# Mutations at the interface of a nanobody with a Rap1a immunity protein domain

The starting design was a nanobody set against a largely helical surface of a Rap1a immunity protein domain-containing protein from Alphaproteobacteria. All structures and binding outcomes here were computed, and none was measured experimentally.

Target sequence: MKNLIIGTLLLCITIISKPSYSQGNPEDQYRQMGGVVGLTELCFETKELETALFQQVGNVFYTSPEMGRVMFELLYVYFDSYEVAKSKKVIWNGTLQAYNTNIFDCSEENKTVIKSFEQQLIAGLK

Starting nanobody: QVQLVESGGGLVQAGGSLRLSCAASGSLSRVLAMGWYRQAPGKQRELVAAIFKKGNLIYADSVKGRFTLSRDNAKNTVYLQMNSLKPEDTAVYYCNVRKPEEYWGQGTQVTVSS

In silico complex, binder last:
């Protein structure tokens, strides 16, 4: 049994000012994305989330070089988490600020969960 | 430890081309990205192009379509082909390797005259 925390809230593009209710810090978000990509690659051949992420980073460099540089630096957090997921089959839990202890496998239930999580993260990038 | 050897800078007229090379050696098994930054006098160092371990490429918008980053995995070398050079491309170009710590080359001057 596995609890995945989805802490994606991306408000920023056209700031509606109200909101102090962000759902996580950018490092946690990038760590989660790297983990999801790493676990998804254990079971599937798609690269959808990674492709969307790199397109967004490139676009932000175009419109705000300073923000693009910040997001570029976060890609190292993403790749570090990706390597952990590929080698140890675990994913970051932002609530606990730790990698989970459950080892991921490609059971049909886990494939459904990780694919759903991937799609939610992709939607949050758009 | 990572060692970087850069080459290929110089003086060129606007519209011309240069090719920069950066060969990496040392502990490369955990390298996440290789690429090029540049710094003009009085400006911040800025990303020009990077290639990640999985082959993903990022280019600064100001160089898209004119510059091409490529990698020779057998030689652990990245190349920056710079075409249609403009005076605003004048800068010191630095090779960069990330694993997650950063390694920098010594820099090579590129000067584009009008």
């Amino acid at each position: 049994m596995k609890n995945l925390i989805i802490g994606t809230l991306l408000l920023c593009i056209t700031i509606i000012s109200k909101p102090s209710y962000s759902q996580g810090n950018p490092e946690d978000q990038y760590r989660q994305m790297g983990g999801v990509v790493g676990l998804t690659e254990l079971c599937f051949e798609t690269k959808e989330l990674e492709t969307a992420l790199f397109q967004q980073v490139g676009n932000v460099f175009y419109t705000s070089p300073e923000m693009g540089r910040v997001m570029f630096e976060l890609l190292y957090v993403y790749f570090d988490s990706y390597e952990v997921a590929k080698s140890k089959k675990v994913i970051w839990n932002g609530t606990l600020q730790a990698y989970n202890t459950n080892i991921f496998d490609c059971s049909e239930e886990n494939k459904t969960v990780i694919k759903s999580f991937e799609q939610q993260l992709i939607a949050g990038l758009k | 430890q990572v060692q970087l050897v850069e080459s290929g800078g110089g003086l060129v007229q606007a519209g011309g081309s240069l090719r920069l090379s950066c060969a990496a050696s040392g502990s490369l098994s955990r390298v996440l990205a290789m690429g090029w930054y540049r710094q003009a006098p009085g400006k911040q160092r800025e990303l020009v192009a990077a290639i990640f371990k999985k082959g993903n490429l990022i280019y600064a918008d100001s160089v898209k379509g004119r510059f091409t980053l490529s990698r020779d995995n057998a030689k652990n070398t990245v190349y920056l082909q710079m075409n249609s050079l403009k005076p605003e491309d004048t800068a010191v170009y630095y090779c960069n390797v990330r694993k997650p710590e950063e390694y920098w080359g010594q820099g090579t001057q590129v000067t584009v005259s009008s």

Numbering is sequential along each chain, not by an antibody scheme. In CDR2, the binder's F52 lay against target F54, F72, L75 and F79, while its K54 formed salt bridges with target E41 and E50. Binder N56 and I58 also met target F54. From CDR1, L32 rested on target Y76 and F79, and from CDR3, R98 paired with target E73. Framework L47 touched target F61. Each mutant was made from, and compared with, the best design so far, called the working design.

## 1. K54R

K54R in CDR2 greatly improved predicted binding. Arginine kept lysine's salt bridges to target E41 and E50 and its packing on F79 and Y82, and added a hydrogen bond to Y82. Its broad guanidinium group probably served these partners together better than a single amine could. Although binder R98 lost its salt bridge to target E73, this mutant became the working design.

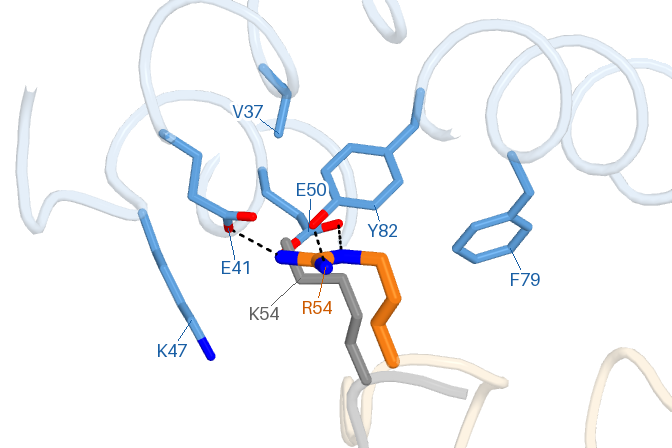
K54R near target E41, E50, F79 and Y82, with the old side chain gray, the new one orange and target residues blue. Here and below, any dashes link polar atoms that lie close in one sampled model; the text goes by what most predictions agree on, which may be fewer bonds.

## 2. R54K and P100G

Combining R54K with P100G in CDR3 ranked far worse. Lysine retained the salt bridges but lost the hydrogen bond to target Y82, and glycine gave up proline's contact with target Y76. Reversing the previous gain was a plausible cause, though glycine's share was not isolated.

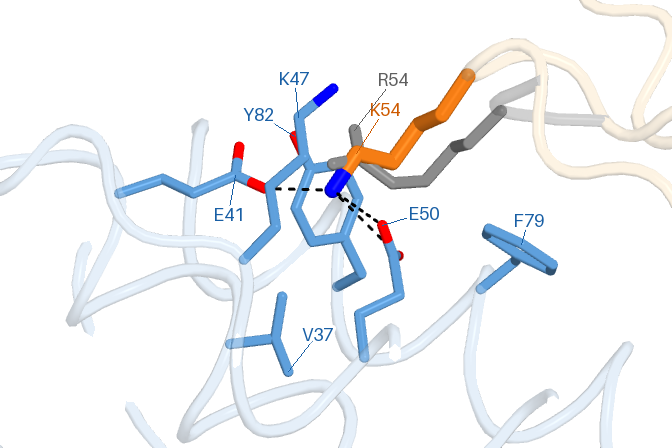
R54K beside target E41, E50, F79 and Y82.

## 3. R98Y

The CDR3 mutant R98Y was more likely to bind, by the model. Arginine had only leaned on target F72, whereas tyrosine packed against F72, E73 and Y76 and hydrogen-bonded to E73. A ring with a polar tip appeared to suit this aromatic and acidic patch. Binder R30 also gained contact with target Y76, and the mutation was carried forward.

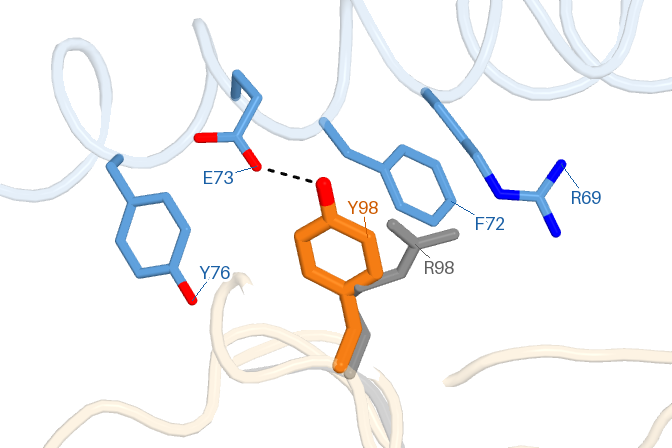
R98Y with target R69, F72, E73 and Y76.

## 4. F52L and Y98N

With F52L and Y98N together, predicted binding fell sharply. The model could not place the nanobody reliably, leaving no contacts to compare. Both mutations removed rings that had rested on target F72, and their effects could not be separated.

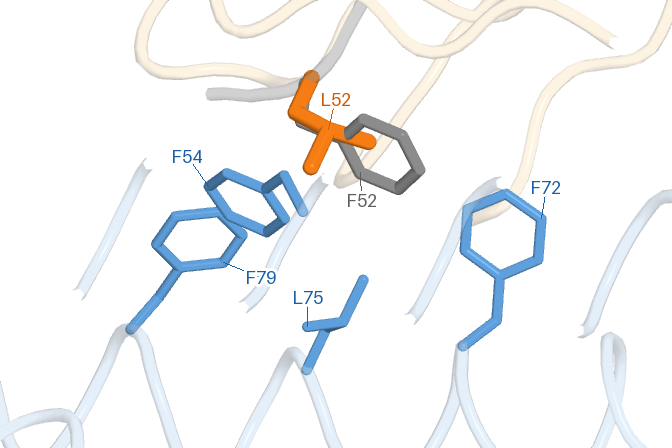
F52L and target F54, F72, L75 and F79.

## 5. L32I

L32I in CDR1 ranked worse. Isoleucine touched target F72, L75, Y76 and F79 just as leucine had, while contact with target F61 passed from binder Y37 to I58. Branching nearer the backbone may have fitted less well, but the contacts offered no clear explanation.

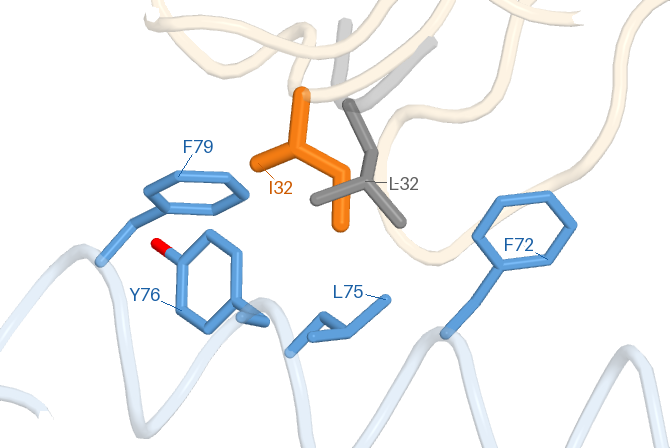
L32I among target F72, L75, Y76 and F79.

## 6. Y98T

Y98T reduced predicted binding. Threonine still touched target F72 but lost Y76 and the hydrogen bond to E73, and binder R30 no longer packed on target Y76. Threonine's hydroxyl presumably sat too near the backbone to replace tyrosine's.

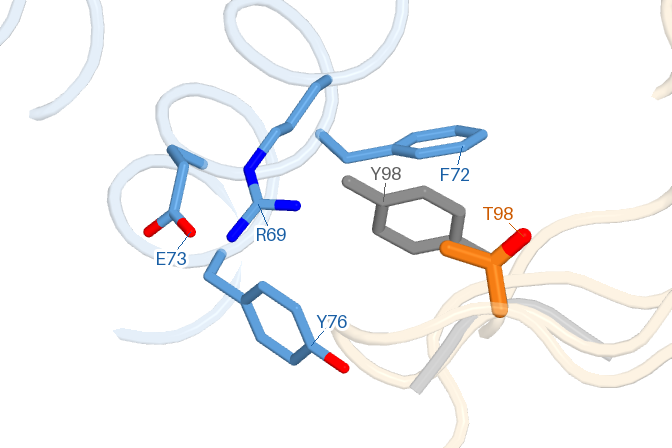
Y98T near target R69, F72, E73 and Y76.

## 7. R54F

R54F made the nanobody far less likely to bind, by the model. Phenylalanine packed on target F79, Y82 and E83, but the salt bridges to E41 and E50 and the hydrogen bond to Y82 disappeared. Packing alone apparently could not replace a positive charge between these acids.

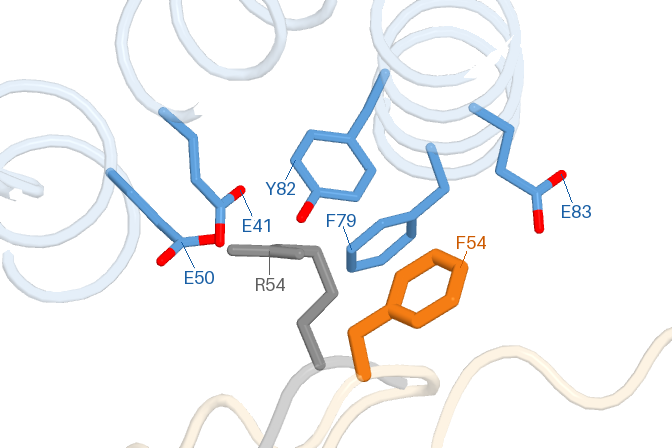
R54F with target E41, E50, F79, Y82 and E83.

## 8. F52Y

F52Y ranked far worse, and no dependable binding pose emerged. Phenylalanine had been surrounded by target F54, F72, L75 and F79. This nonpolar site probably fitted its ring closely, leaving neither room nor a partner for an added hydroxyl.

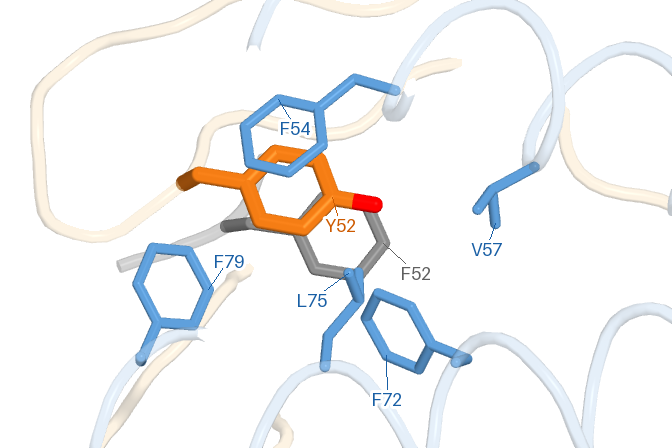
F52Y among target F54, V57, F72, L75 and F79.

## 9. Y98W

Predicted binding was reduced by Y98W. Like threonine, tryptophan kept only target F72, losing Y76 and the hydrogen bond to E73. This suggested that tyrosine's shape and hydroxyl placement mattered more than aromatic bulk.

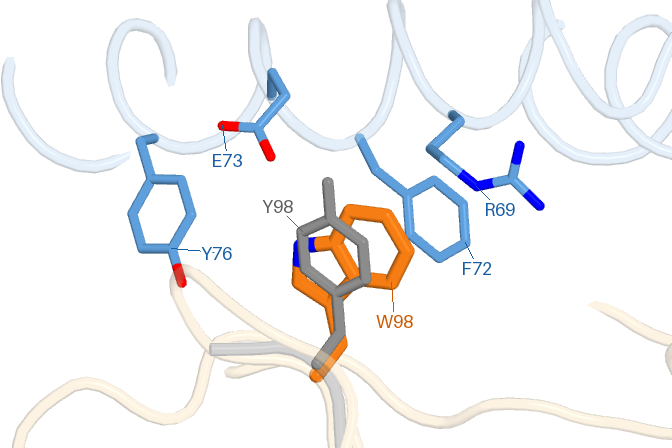
Y98W beside target R69, F72, E73 and Y76.

## 10. R54N and N56D

The CDR2 pair R54N and N56D ranked far worse, with the nanobody's position left uncertain. Binder R54 and N56 had both bonded to target E50. Removing the positive charge and adding a negative one probably made this loop a poor match for the acidic site, though neither mutation was tested alone.

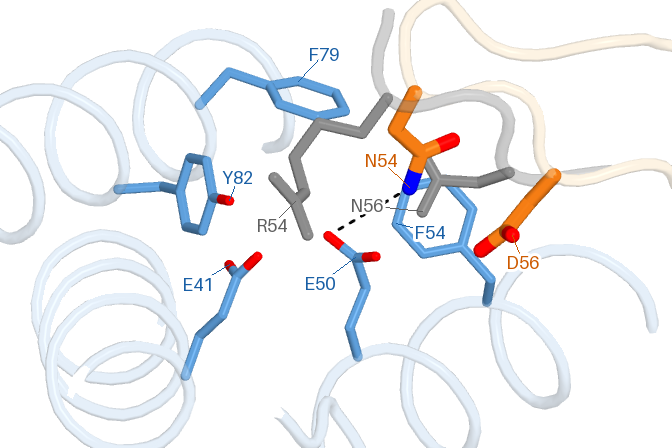
R54N and N56D with target E41, E50, F54, F79 and Y82.

## 11. K53M and N56Y

K53M with N56Y greatly reduced predicted binding. Methionine kept lysine's contact with target F79, and tyrosine preserved asparagine's hydrogen bond to target E50 and packing on F54. Elsewhere, binder F52 lost target F79 and gained V57, while framework Y37 and L47 lost target F61. The pair may have displaced the nanobody, but neither mutation could be singled out.

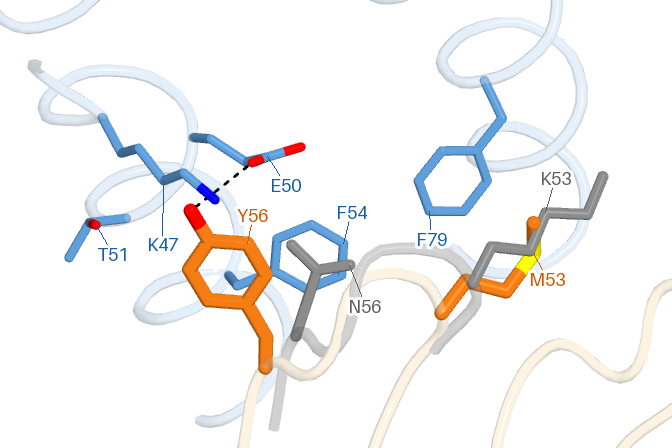
K53M and N56Y near target K47, E50, T51, F54 and F79.

## 12. K53P and P100G

K53P together with P100G improved predicted binding. Proline kept the contact with target F79, while glycine exchanged packing on target Y76 for a backbone hydrogen bond to it. A stiffer CDR2 and a more flexible CDR3 may each have helped, though the credit could not be divided. Both mutations entered the working design.

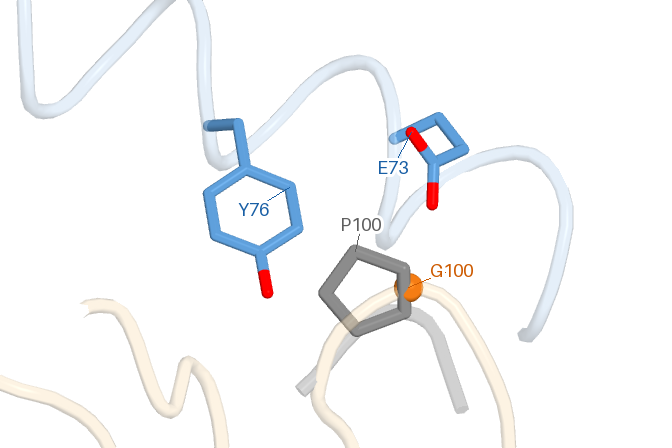
P100G beside target E73 and Y76.

## 13. A33N

A33N in CDR1 left predicted binding essentially unchanged. Alanine had only grazed target F72, and asparagine packed against it. A polar amide probably gained little from that nonpolar ring, and alanine was retained.

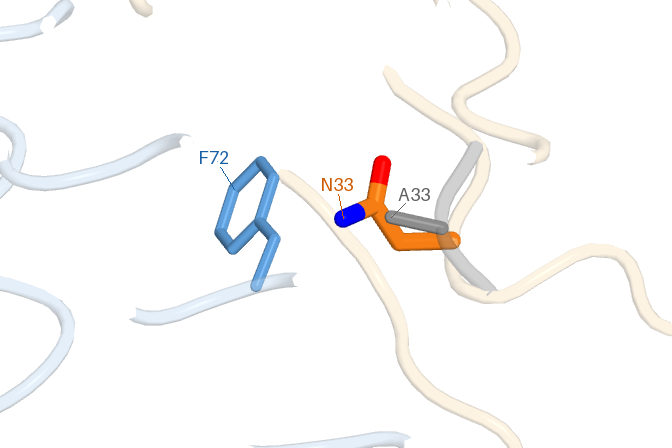
A33N next to target F72.

## 14. F52I

The F52I mutant was far less likely to bind, by the model. Isoleucine held target F72 but lost F54, L75 and F79. Binder R54 also lost its links to target E41, F79 and Y82. The phenyl ring thus seemed both to fill the hydrophobic site and to position the neighboring arginine.

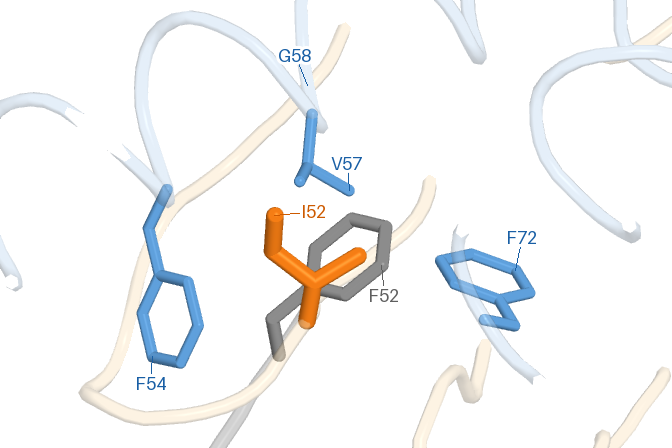
F52I with target F54, V57, G58 and F72, the old binder laid onto the new pose.

## 15. P53D

P53D ranked worse. Aspartate touched target F79 as proline had, so no lost contact explained the decline. A charge beside the ring, or a looser loop, may have been responsible.

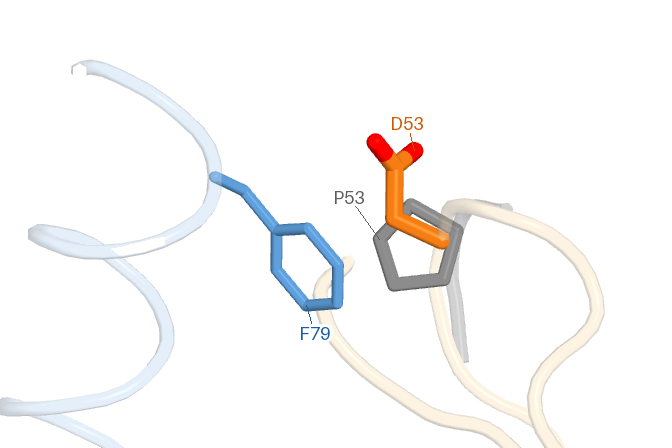
P53D against target F79.

## 16. P53A

P53A also reduced predicted binding. Alanine maintained contact with target F79, although binder R30 stopped packing on target Y76. Since both a charged and a nonpolar replacement fell short, proline's restraint of the CDR2 backbone was the likelier advantage.

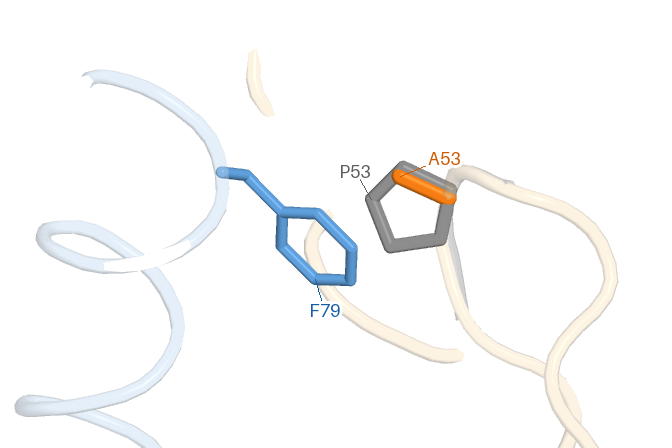
P53A against target F79.

## 17. N56K and I58R

Introducing N56K and I58R ranked far worse and gave no trustworthy pose. Asparagine had hydrogen-bonded to target E50, and isoleucine had covered target F54, V57 and G58. Long charged side chains were probably ill suited to this mostly nonpolar stretch, but their separate effects were unknown.

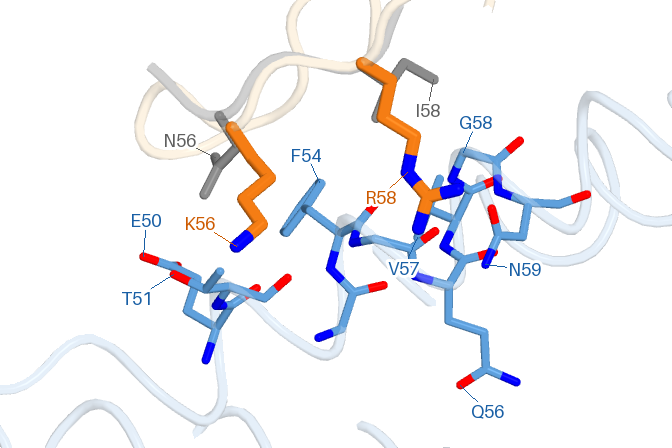
N56K and I58R near target E50, F54, V57 and G58, the mutant laid onto the earlier design's pose.

## 18. F52N

Predicted binding dropped steeply with F52N, and the model found no convincing placement. A small polar amide presumably could not replace phenylalanine's packing on target F54, F72, L75 and F79.

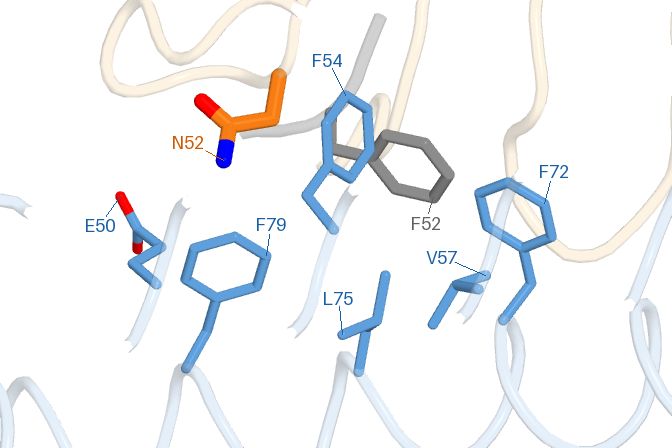
F52N with target E50, F54, V57, F72, L75 and F79.

## The final design

The best design was mutant 12, carrying K53P, K54R, R98Y and P100G. It ranked far better than the start, and its interface was predicted with confidence.

Final nanobody: QVQLVESGGGLVQAGGSLRLSCAASGSLSRVLAMGWYRQAPGKQRELVAAIFPRGNLIYADSVKGRFTLSRDNAKNTVYLQMNSLKPEDTAVYYCNVYKGEEYWGQGTQVTVSS

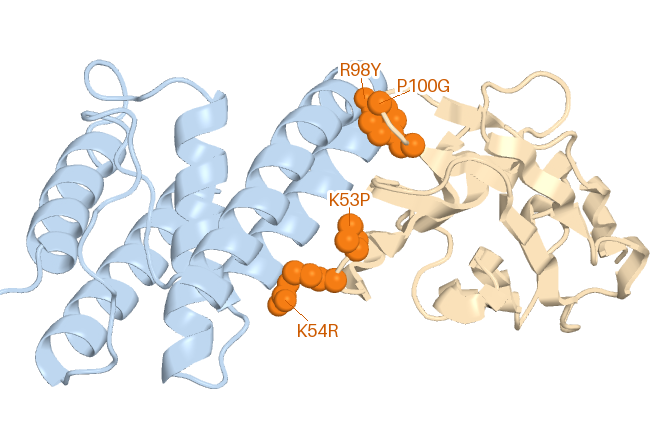
The whole final complex, with the target pale blue, the binder pale orange and side chains that differ from the start as orange spheres.

## What the predictions favored

The predictions favored nonpolar packing on target F54, F72, L75, Y76 and F79, bordered by polar contacts. Binder position 52 needed phenylalanine, with leucine preferred to isoleucine alongside it at 32. Arginine at 54 best served target E41, E50 and Y82, and tyrosine at 98 best combined packing on target F72 and Y76 with a hydrogen bond to E73.

Proline was preferred to aspartate or alanine at binder position 53, accompanied by glycine at 100. Binder N56 and I58 lined the target helix from E50 to G58, although they were changed only in double mutants. Salt bridges from binder R30 to target D80 and binder E102 to target R69 completed the modelled rim but were not probed.

The changes to avoid, by the model, were smaller or more polar side chains at binder position 52, loss of the positive charge at 54, threonine or tryptophan at 98, and the tested pairs that put charges at 56 or 58.